Side chains at the interface of a nanobody and a Rhizobium DUF2293 protein

The starting design was a 118-residue nanobody (VHH) set against a DUF2293 domain-containing protein from Rhizobium. All structures here were predicted, and all binding outcomes were computed from them rather than measured.

Target sequence: MPKYTVDKVSDHIRKHHPRCPEFAVNFFAAEVAKKKWRGASIGKAVGITMQNYLRHNMTRYEGLLLAGVSREDARRLVKPKIDRMIRSWR

Starting design: QVQLQESGGGLVQPGGSLRLSCAASGFTFSDYSMSWVRQAPGEGREWVSSINYDGSNKYYADSVKGRFTIARDNVKNTLYLLMDSLKSDDTAVYYCARFDGGGRDFSWGQGTQVTVSS

Predicted starting complex, target first:
Amino acid sequence: MPKYTVDKVSDHIRKHHPRCPEFAVNFFAAEVAKKKWRGASIGKAVGITMQNYLRHNMTRYEGLLLAGVSREDARRLVKPKIDRMIRSWR
Amino acid sequence: QVQLQESGGGLVQPGGSLRLSCAASGFTFSDYSMSWVRQAPGEGREWVSSINYDGSNKYYADSVKGRFTIARDNVKNTLYLLMDSLKSDDTAVYYCARFDGGGRDFSWGQGTQVTVSS
Repeated sequence: MPKYTVDKVSDHIRKHHPRCPEFAVNFFAAEVAKKKWRGASIGKAVGITMQNYLRHNMTRYEGLLLAGVSREDARRLVKPKIDRMIRSWR
Repeated sequence: QVQLQESGGGLVQPGGSLRLSCAASGFTFSDYSMSWVRQAPGEGREWVSSINYDGSNKYYADSVKGRFTIARDNVKNTLYLLMDSLKSDDTAVYYCARFDGGGRDFSWGQGTQVTVSS
């Protein structure tokens, strides 16, 4: 199972998300490097990590789940905000 | 192992105030969003408030907005809920909760009873 190094992940983020602040690059790279990735390219691993972090920390997603909104509906409701944030780093 | 322990509940008159605490251990508290949930007798769980990992984003249910304040202390690994202008409808057991990404569910503690009696 591939485990990506911090340096490889940082380089990937800087190339594909050049407007991502350096502190966020370092944070996401560390998070990706903590895990072994089954069947995921480095780009997919970065994408999953960014989306998961933003969903839980920069949206009301967890509150929607606790209010009884289905996982599918809660994800759909917060996706536009997540997408805007990630796009801002292109 | 995730451990969450709520405290600070009690009996209070309408219009009164309470501060709830949730002591967290067994995980890196400062990496996680945290939530308060309540359950009145005979009812389902109702989401109350959430706070992100560093406290920069706070969210509230409409029923408590303007009256309750969520806060966290990442040095003491403690979550707080400051409750003002309490009403009888706020009577419930209050739980703190953390999302368990692996299980796609939440971890929460034993709860603390808040009773607002007229």

Residues are numbered sequentially along each chain, not by an antibody scheme. The binder sat on a mostly helical surface. On the polar side, binder S33 in CDR1 and N52, Y53 and N57 in CDR2 hydrogen-bonded to target N57, while binder Y59 lay against target loop residues T59 and R60. On the nonpolar side, binder framework residues V37 and W47, with F99 and F106 of CDR3, covered the patch around target L65 and L66. Binder R104 lay against target R71.

1. The S35L form of the binder was predicted to grip the target less tightly than the starting design. Binder S35, in CDR1, had only grazed target E62 and L66, and with leucine no reliable pose emerged. The site probably lacked room for a larger side chain.

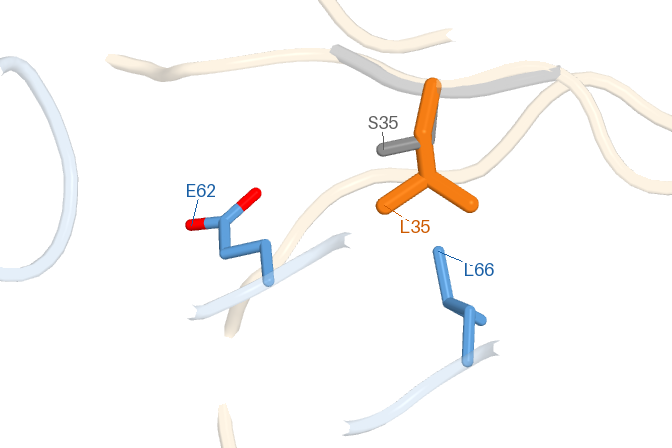
S35L laid onto the earlier design's pose, with the old side chain in gray, the new one in orange and target E62 and L66 in blue. Dashes in these pictures mark polar contacts in a single prediction; the description keeps to bonds found in a majority of the models.

2. For F99A, the computed consequence was weaker binding. The ring of binder F99 had rested against target H56 and L65, and the alanine variant could not be placed with confidence. A methyl group presumably could not cover the same surface.

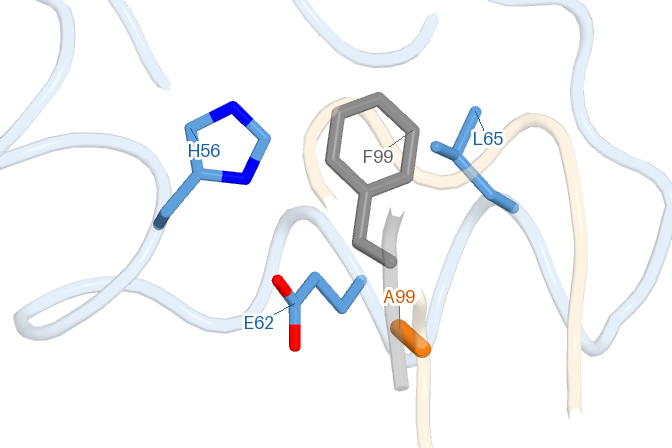
F99A with target H56, E62 and L65.

3. F99L in the binder was expected to lower affinity for the target. Leucine kept the position hydrophobic, yet it too left the pose uncertain. Together with the alanine result, this suggested that target H56 and L65 were better served by a broad, flat ring than by nonpolar character alone.

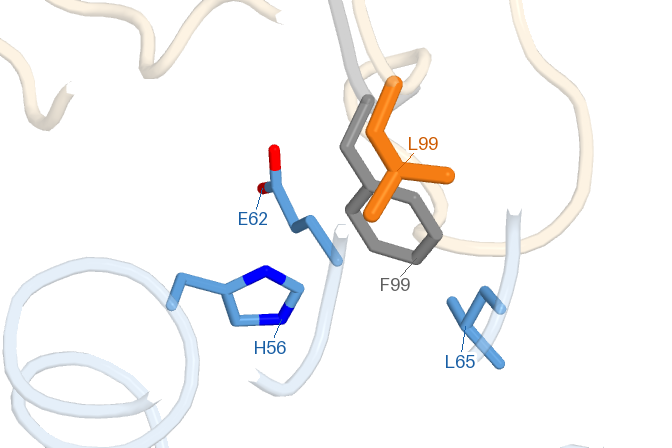
F99L with target H56, E62 and L65.

4. The S33Y form was predicted to hold the target less tightly. Binder S33 had hydrogen-bonded to the backbone of target H56 and to target N57, whereas the variant had no dependable pose. Tyrosine also carries a hydroxyl, but probably held it too far out to make the same bonds.

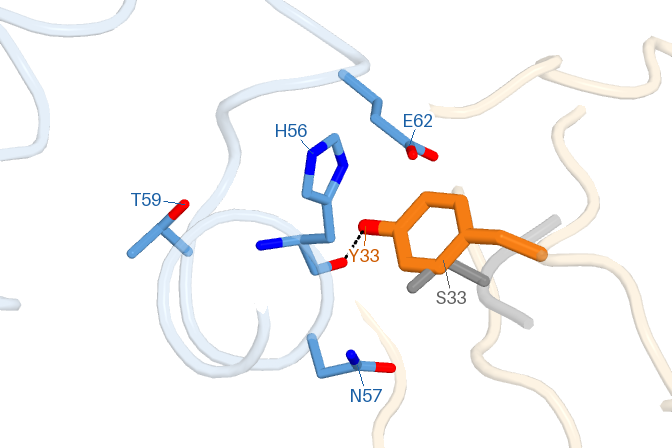
S33Y with target H56, N57, T59 and E62.

5. With F106L, modelled binding worsened. Binder F106 had lain across target E62, L65 and L66, and the leucine variant's placement was too uncertain for its contacts to be read. The smaller side chain may have been unable to span that stretch of helix.

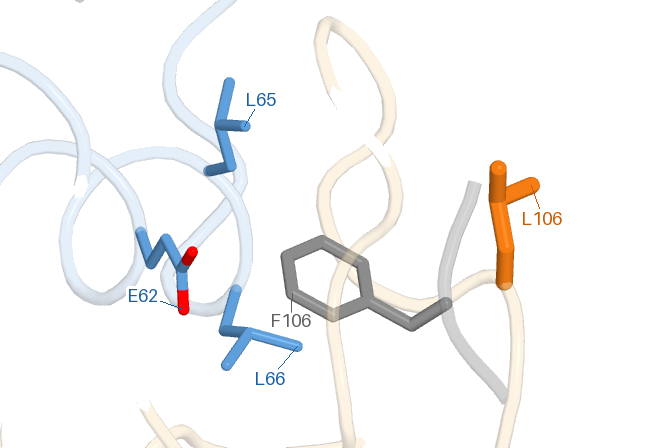
F106L laid onto the earlier design's pose, with target E62, L65 and L66.

6. S33A was expected to reduce affinity. Alanine removed the binder hydroxyl that had bonded to target H56 and N57, and no reliable pose was found. Since both a bulky and a small replacement fared worse, position 33 appeared to need a hydroxyl close to its backbone.

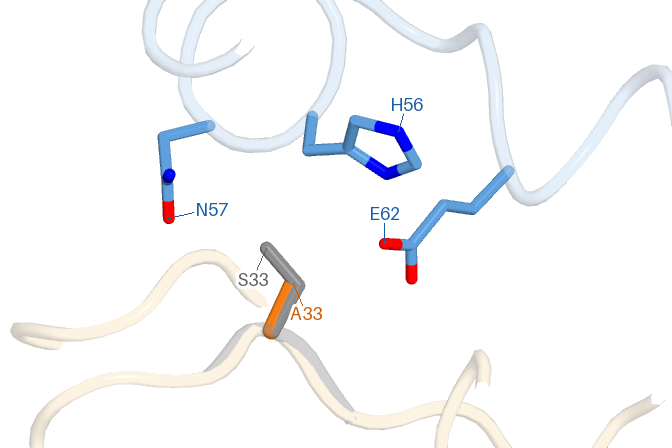
S33A laid onto the earlier design's pose, with target H56, N57 and E62.

7. The N52Q form was predicted to have a looser grip. Binder N52 had nestled against target N57 and hydrogen-bonded to its backbone, but the variant could not be positioned confidently. Glutamine offers the same amide one methylene farther out, which likely spoiled the geometry.

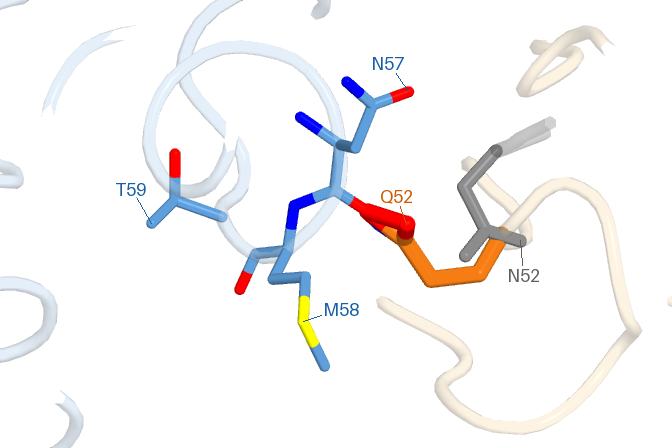
Binder N52Q with target N57, M58 and T59.

8. For Y53N, the computed consequence was much stronger binding, and this variant displaced the starting design as the best design so far. Binder Y53 had packed against target Y53 and N57, hydrogen-bonding to the former and, through its own backbone, to the latter. Asparagine kept those bonds and the packing with target N57, but no longer packed against the target tyrosine. A compact amide may have fitted this polar site more easily, although the contacts alone did not explain so large a gain.

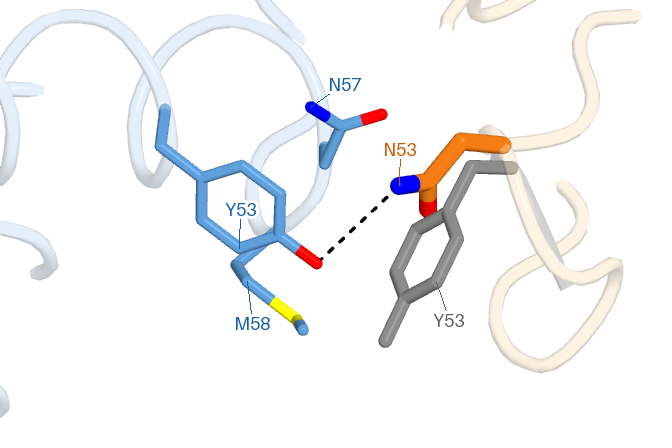
Binder Y53N with target Y53, N57 and M58.

9. S35I, added to the Y53N design, was expected to lower affinity sharply. Binder S35 now only brushed target L66, and isoleucine left no trustworthy pose. As with leucine, crowding was a plausible cause: a light contact need not mean that there is space to fill.

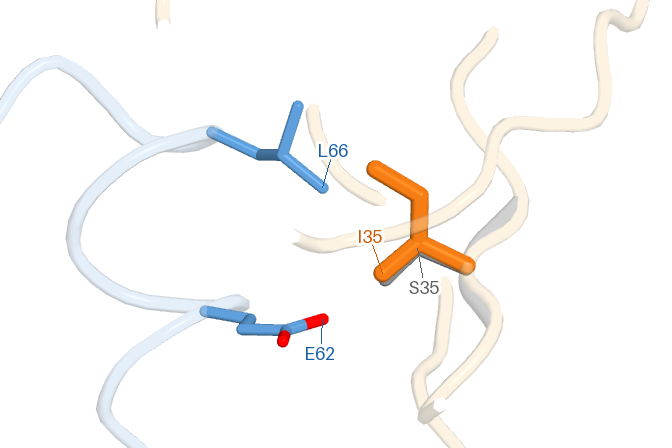
S35I laid onto the earlier design's pose, with target E62 and L66.

10. The G101W form was predicted to grip far less tightly than the Y53N design. Binder G101 had made no consistent contact with the target, yet the variant lacked a reliable pose. Glycine may have allowed a CDR3 shape that the large, less flexible tryptophan disfavored.

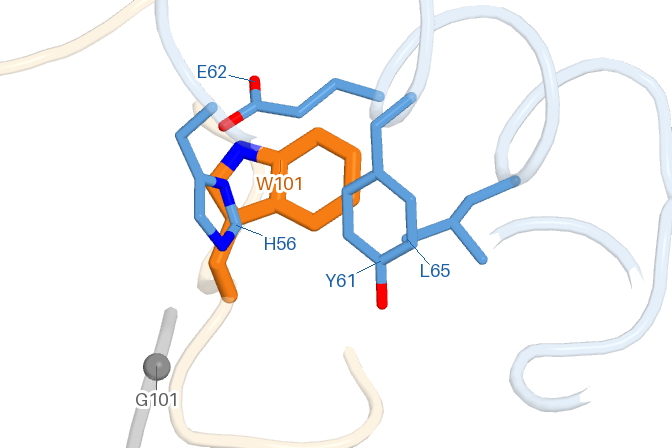
G101W laid onto the earlier design's pose, with target H56, Y61, E62 and L65.

11. With R104D, modelled binding improved, making Y53N/R104D the best design so far. Binder R104 in CDR3 had been close to the similarly charged target R71 at the start, and had no lasting target contact in the Y53N design. Aspartate settled against target R71. Opposite charges probably favored the approach, although no salt bridge was seen at this stage.

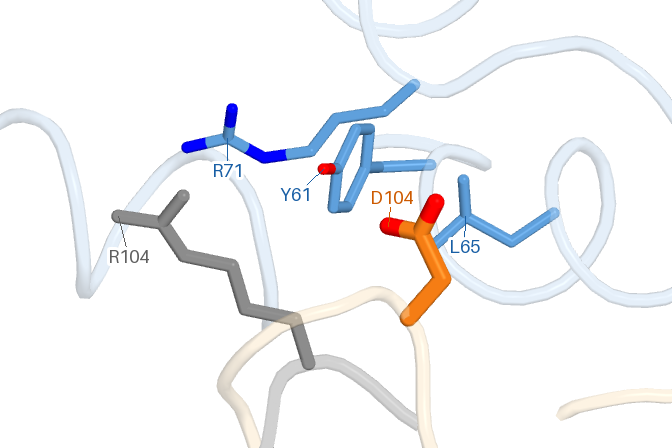
R104D with target Y61, L65 and R71.

12. F99A in the Y53N/R104D binder was expected to lower affinity. Phenylalanine had packed against target H56, E62 and L65, whereas alanine reached only E62. Elsewhere, binder D104 gained a salt bridge with target R71, but this apparently did not make up for the missing ring. F99 was retained.

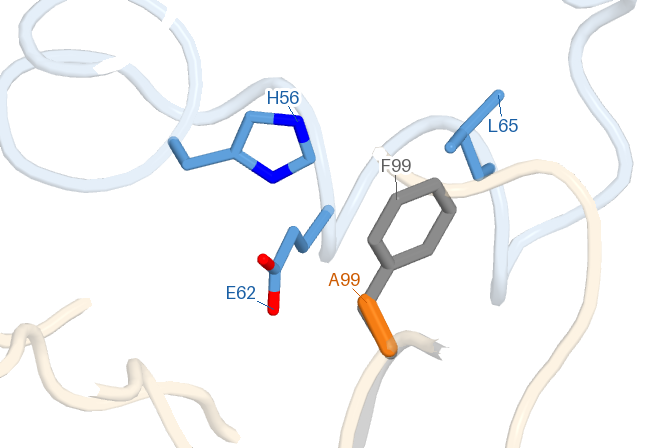
F99A with target H56, E62 and L65.

13. The S50T form was predicted to grip more tightly, and Y53N/R104D/S50T became the best design so far. At this CDR2 position, serine and threonine alike only skimmed target G63, so the local contacts did not explain the gain. The visible difference was a salt bridge between binder D104 and target R71, this time with binder F99 in place. The added methyl group may have subtly adjusted how the binder sat.

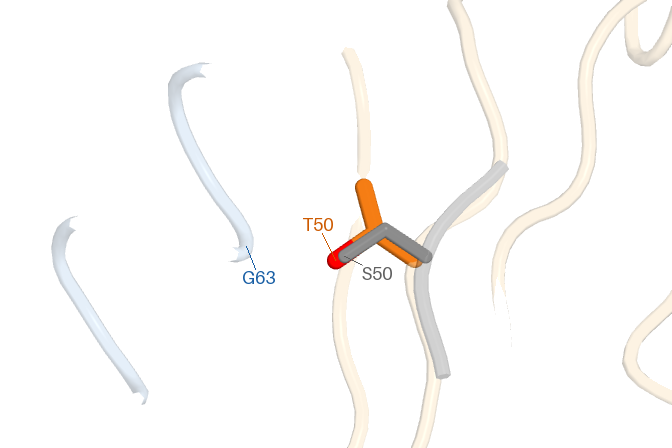
S50T with target G63.

14. For G101W on the Y53N/R104D/S50T design, the computed consequence was weaker binding. Where glycine had made no regular contact, tryptophan managed only a glancing touch on target H56. The large ring thus found little to lie against, and may again have disturbed the CDR3 loop.

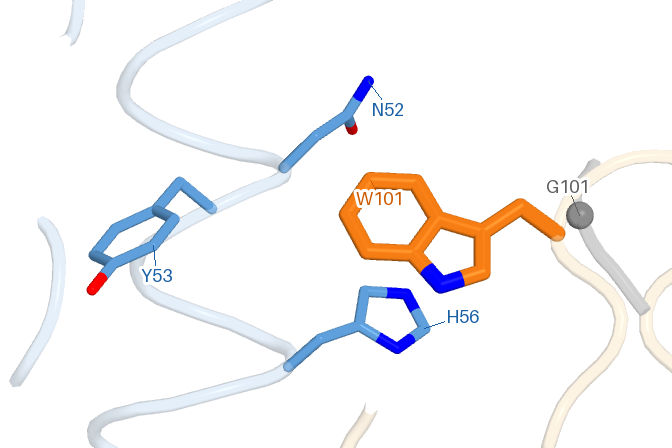
G101W with target N52, Y53 and H56.

15. D31F was expected to lower affinity greatly relative to the best design so far. Binder D31, in CDR1, had no persistent partner on the target, while phenylalanine packed against target F27, outside the main site. That new contact did not account for the loss. Reaching it may have strained CDR1, or the aspartate's charge may have been useful.

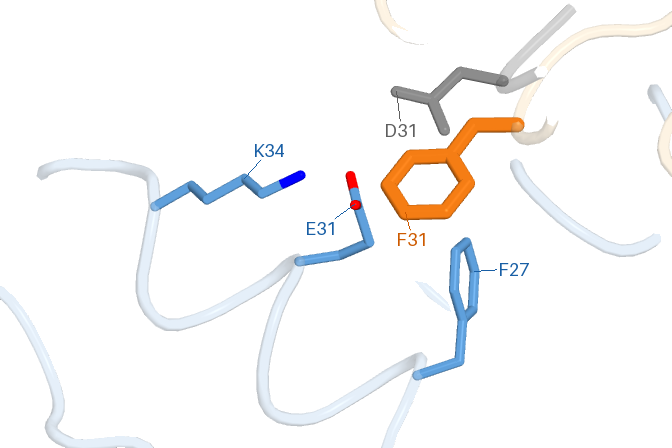
Binder D31F with target F27, E31 and K34.

16. The N53S form was predicted to grip far less tightly than the best design so far. By this stage binder N53 no longer bonded to target Y53, but it still lay against target N57 and bonded to it through the binder backbone. Serine kept the backbone bond and exchanged the packing for a side-chain hydrogen bond, while binder S33 lost its own bond to target N57. The new serine may have competed with S33 for the same partner.

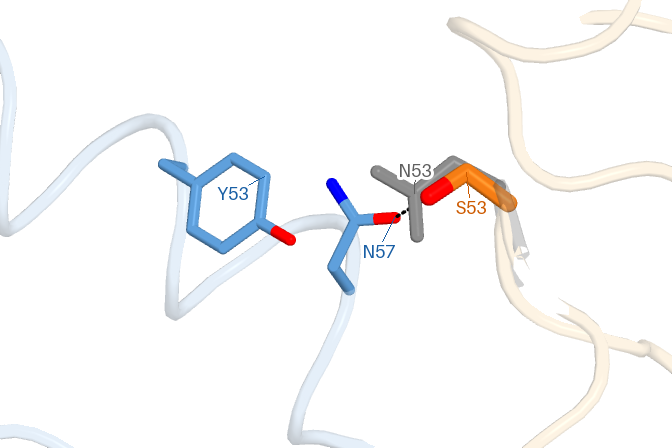
Binder N53S with target Y53 and N57.

The best design overall was S50T/Y53N/R104D. It had a confidently modelled interface and was predicted to bind far better than the starting design.

Final design: QVQLQESGGGLVQPGGSLRLSCAASGFTFSDYSMSWVRQAPGEGREWVSTINNDGSNKYYADSVKGRFTIARDNVKNTLYLLMDSLKSDDTAVYYCARFDGGGDDFSWGQGTQVTVSS

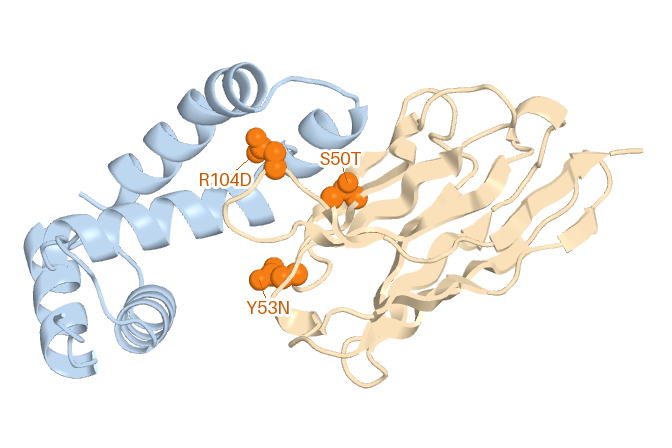
The whole final complex, with the target in pale blue, the binder in pale orange and the side chains of S50T/Y53N/R104D as orange spheres.

Around target H56 and N57, the predictions favored compact polar side chains of a particular length: serine at binder position 33 and asparagine at 52 and 53. At 53, asparagine did far better than either tyrosine or serine. Along the target helix bearing E62, L65 and L66, they favored phenylalanine at binder positions 99 and 106. Binder V37, W47 and W108 also packed against target L66 in the final design, and binder N57 and Y59 held the stretch from target N57 to R60, but none of these was varied. Aspartate was preferred to arginine at binder position 104, opposite target R71, and threonine to serine at 50.

The predictions argued against shrinking the rings at binder positions 99 and 106, removing the hydroxyl at 33, lengthening the amide at 52, or adding bulk at 31, 33, 35 or 101. They favored keeping the hydrogen-bond network and aromatic packing intact while matching the target's nearby positive charge with an acidic side chain.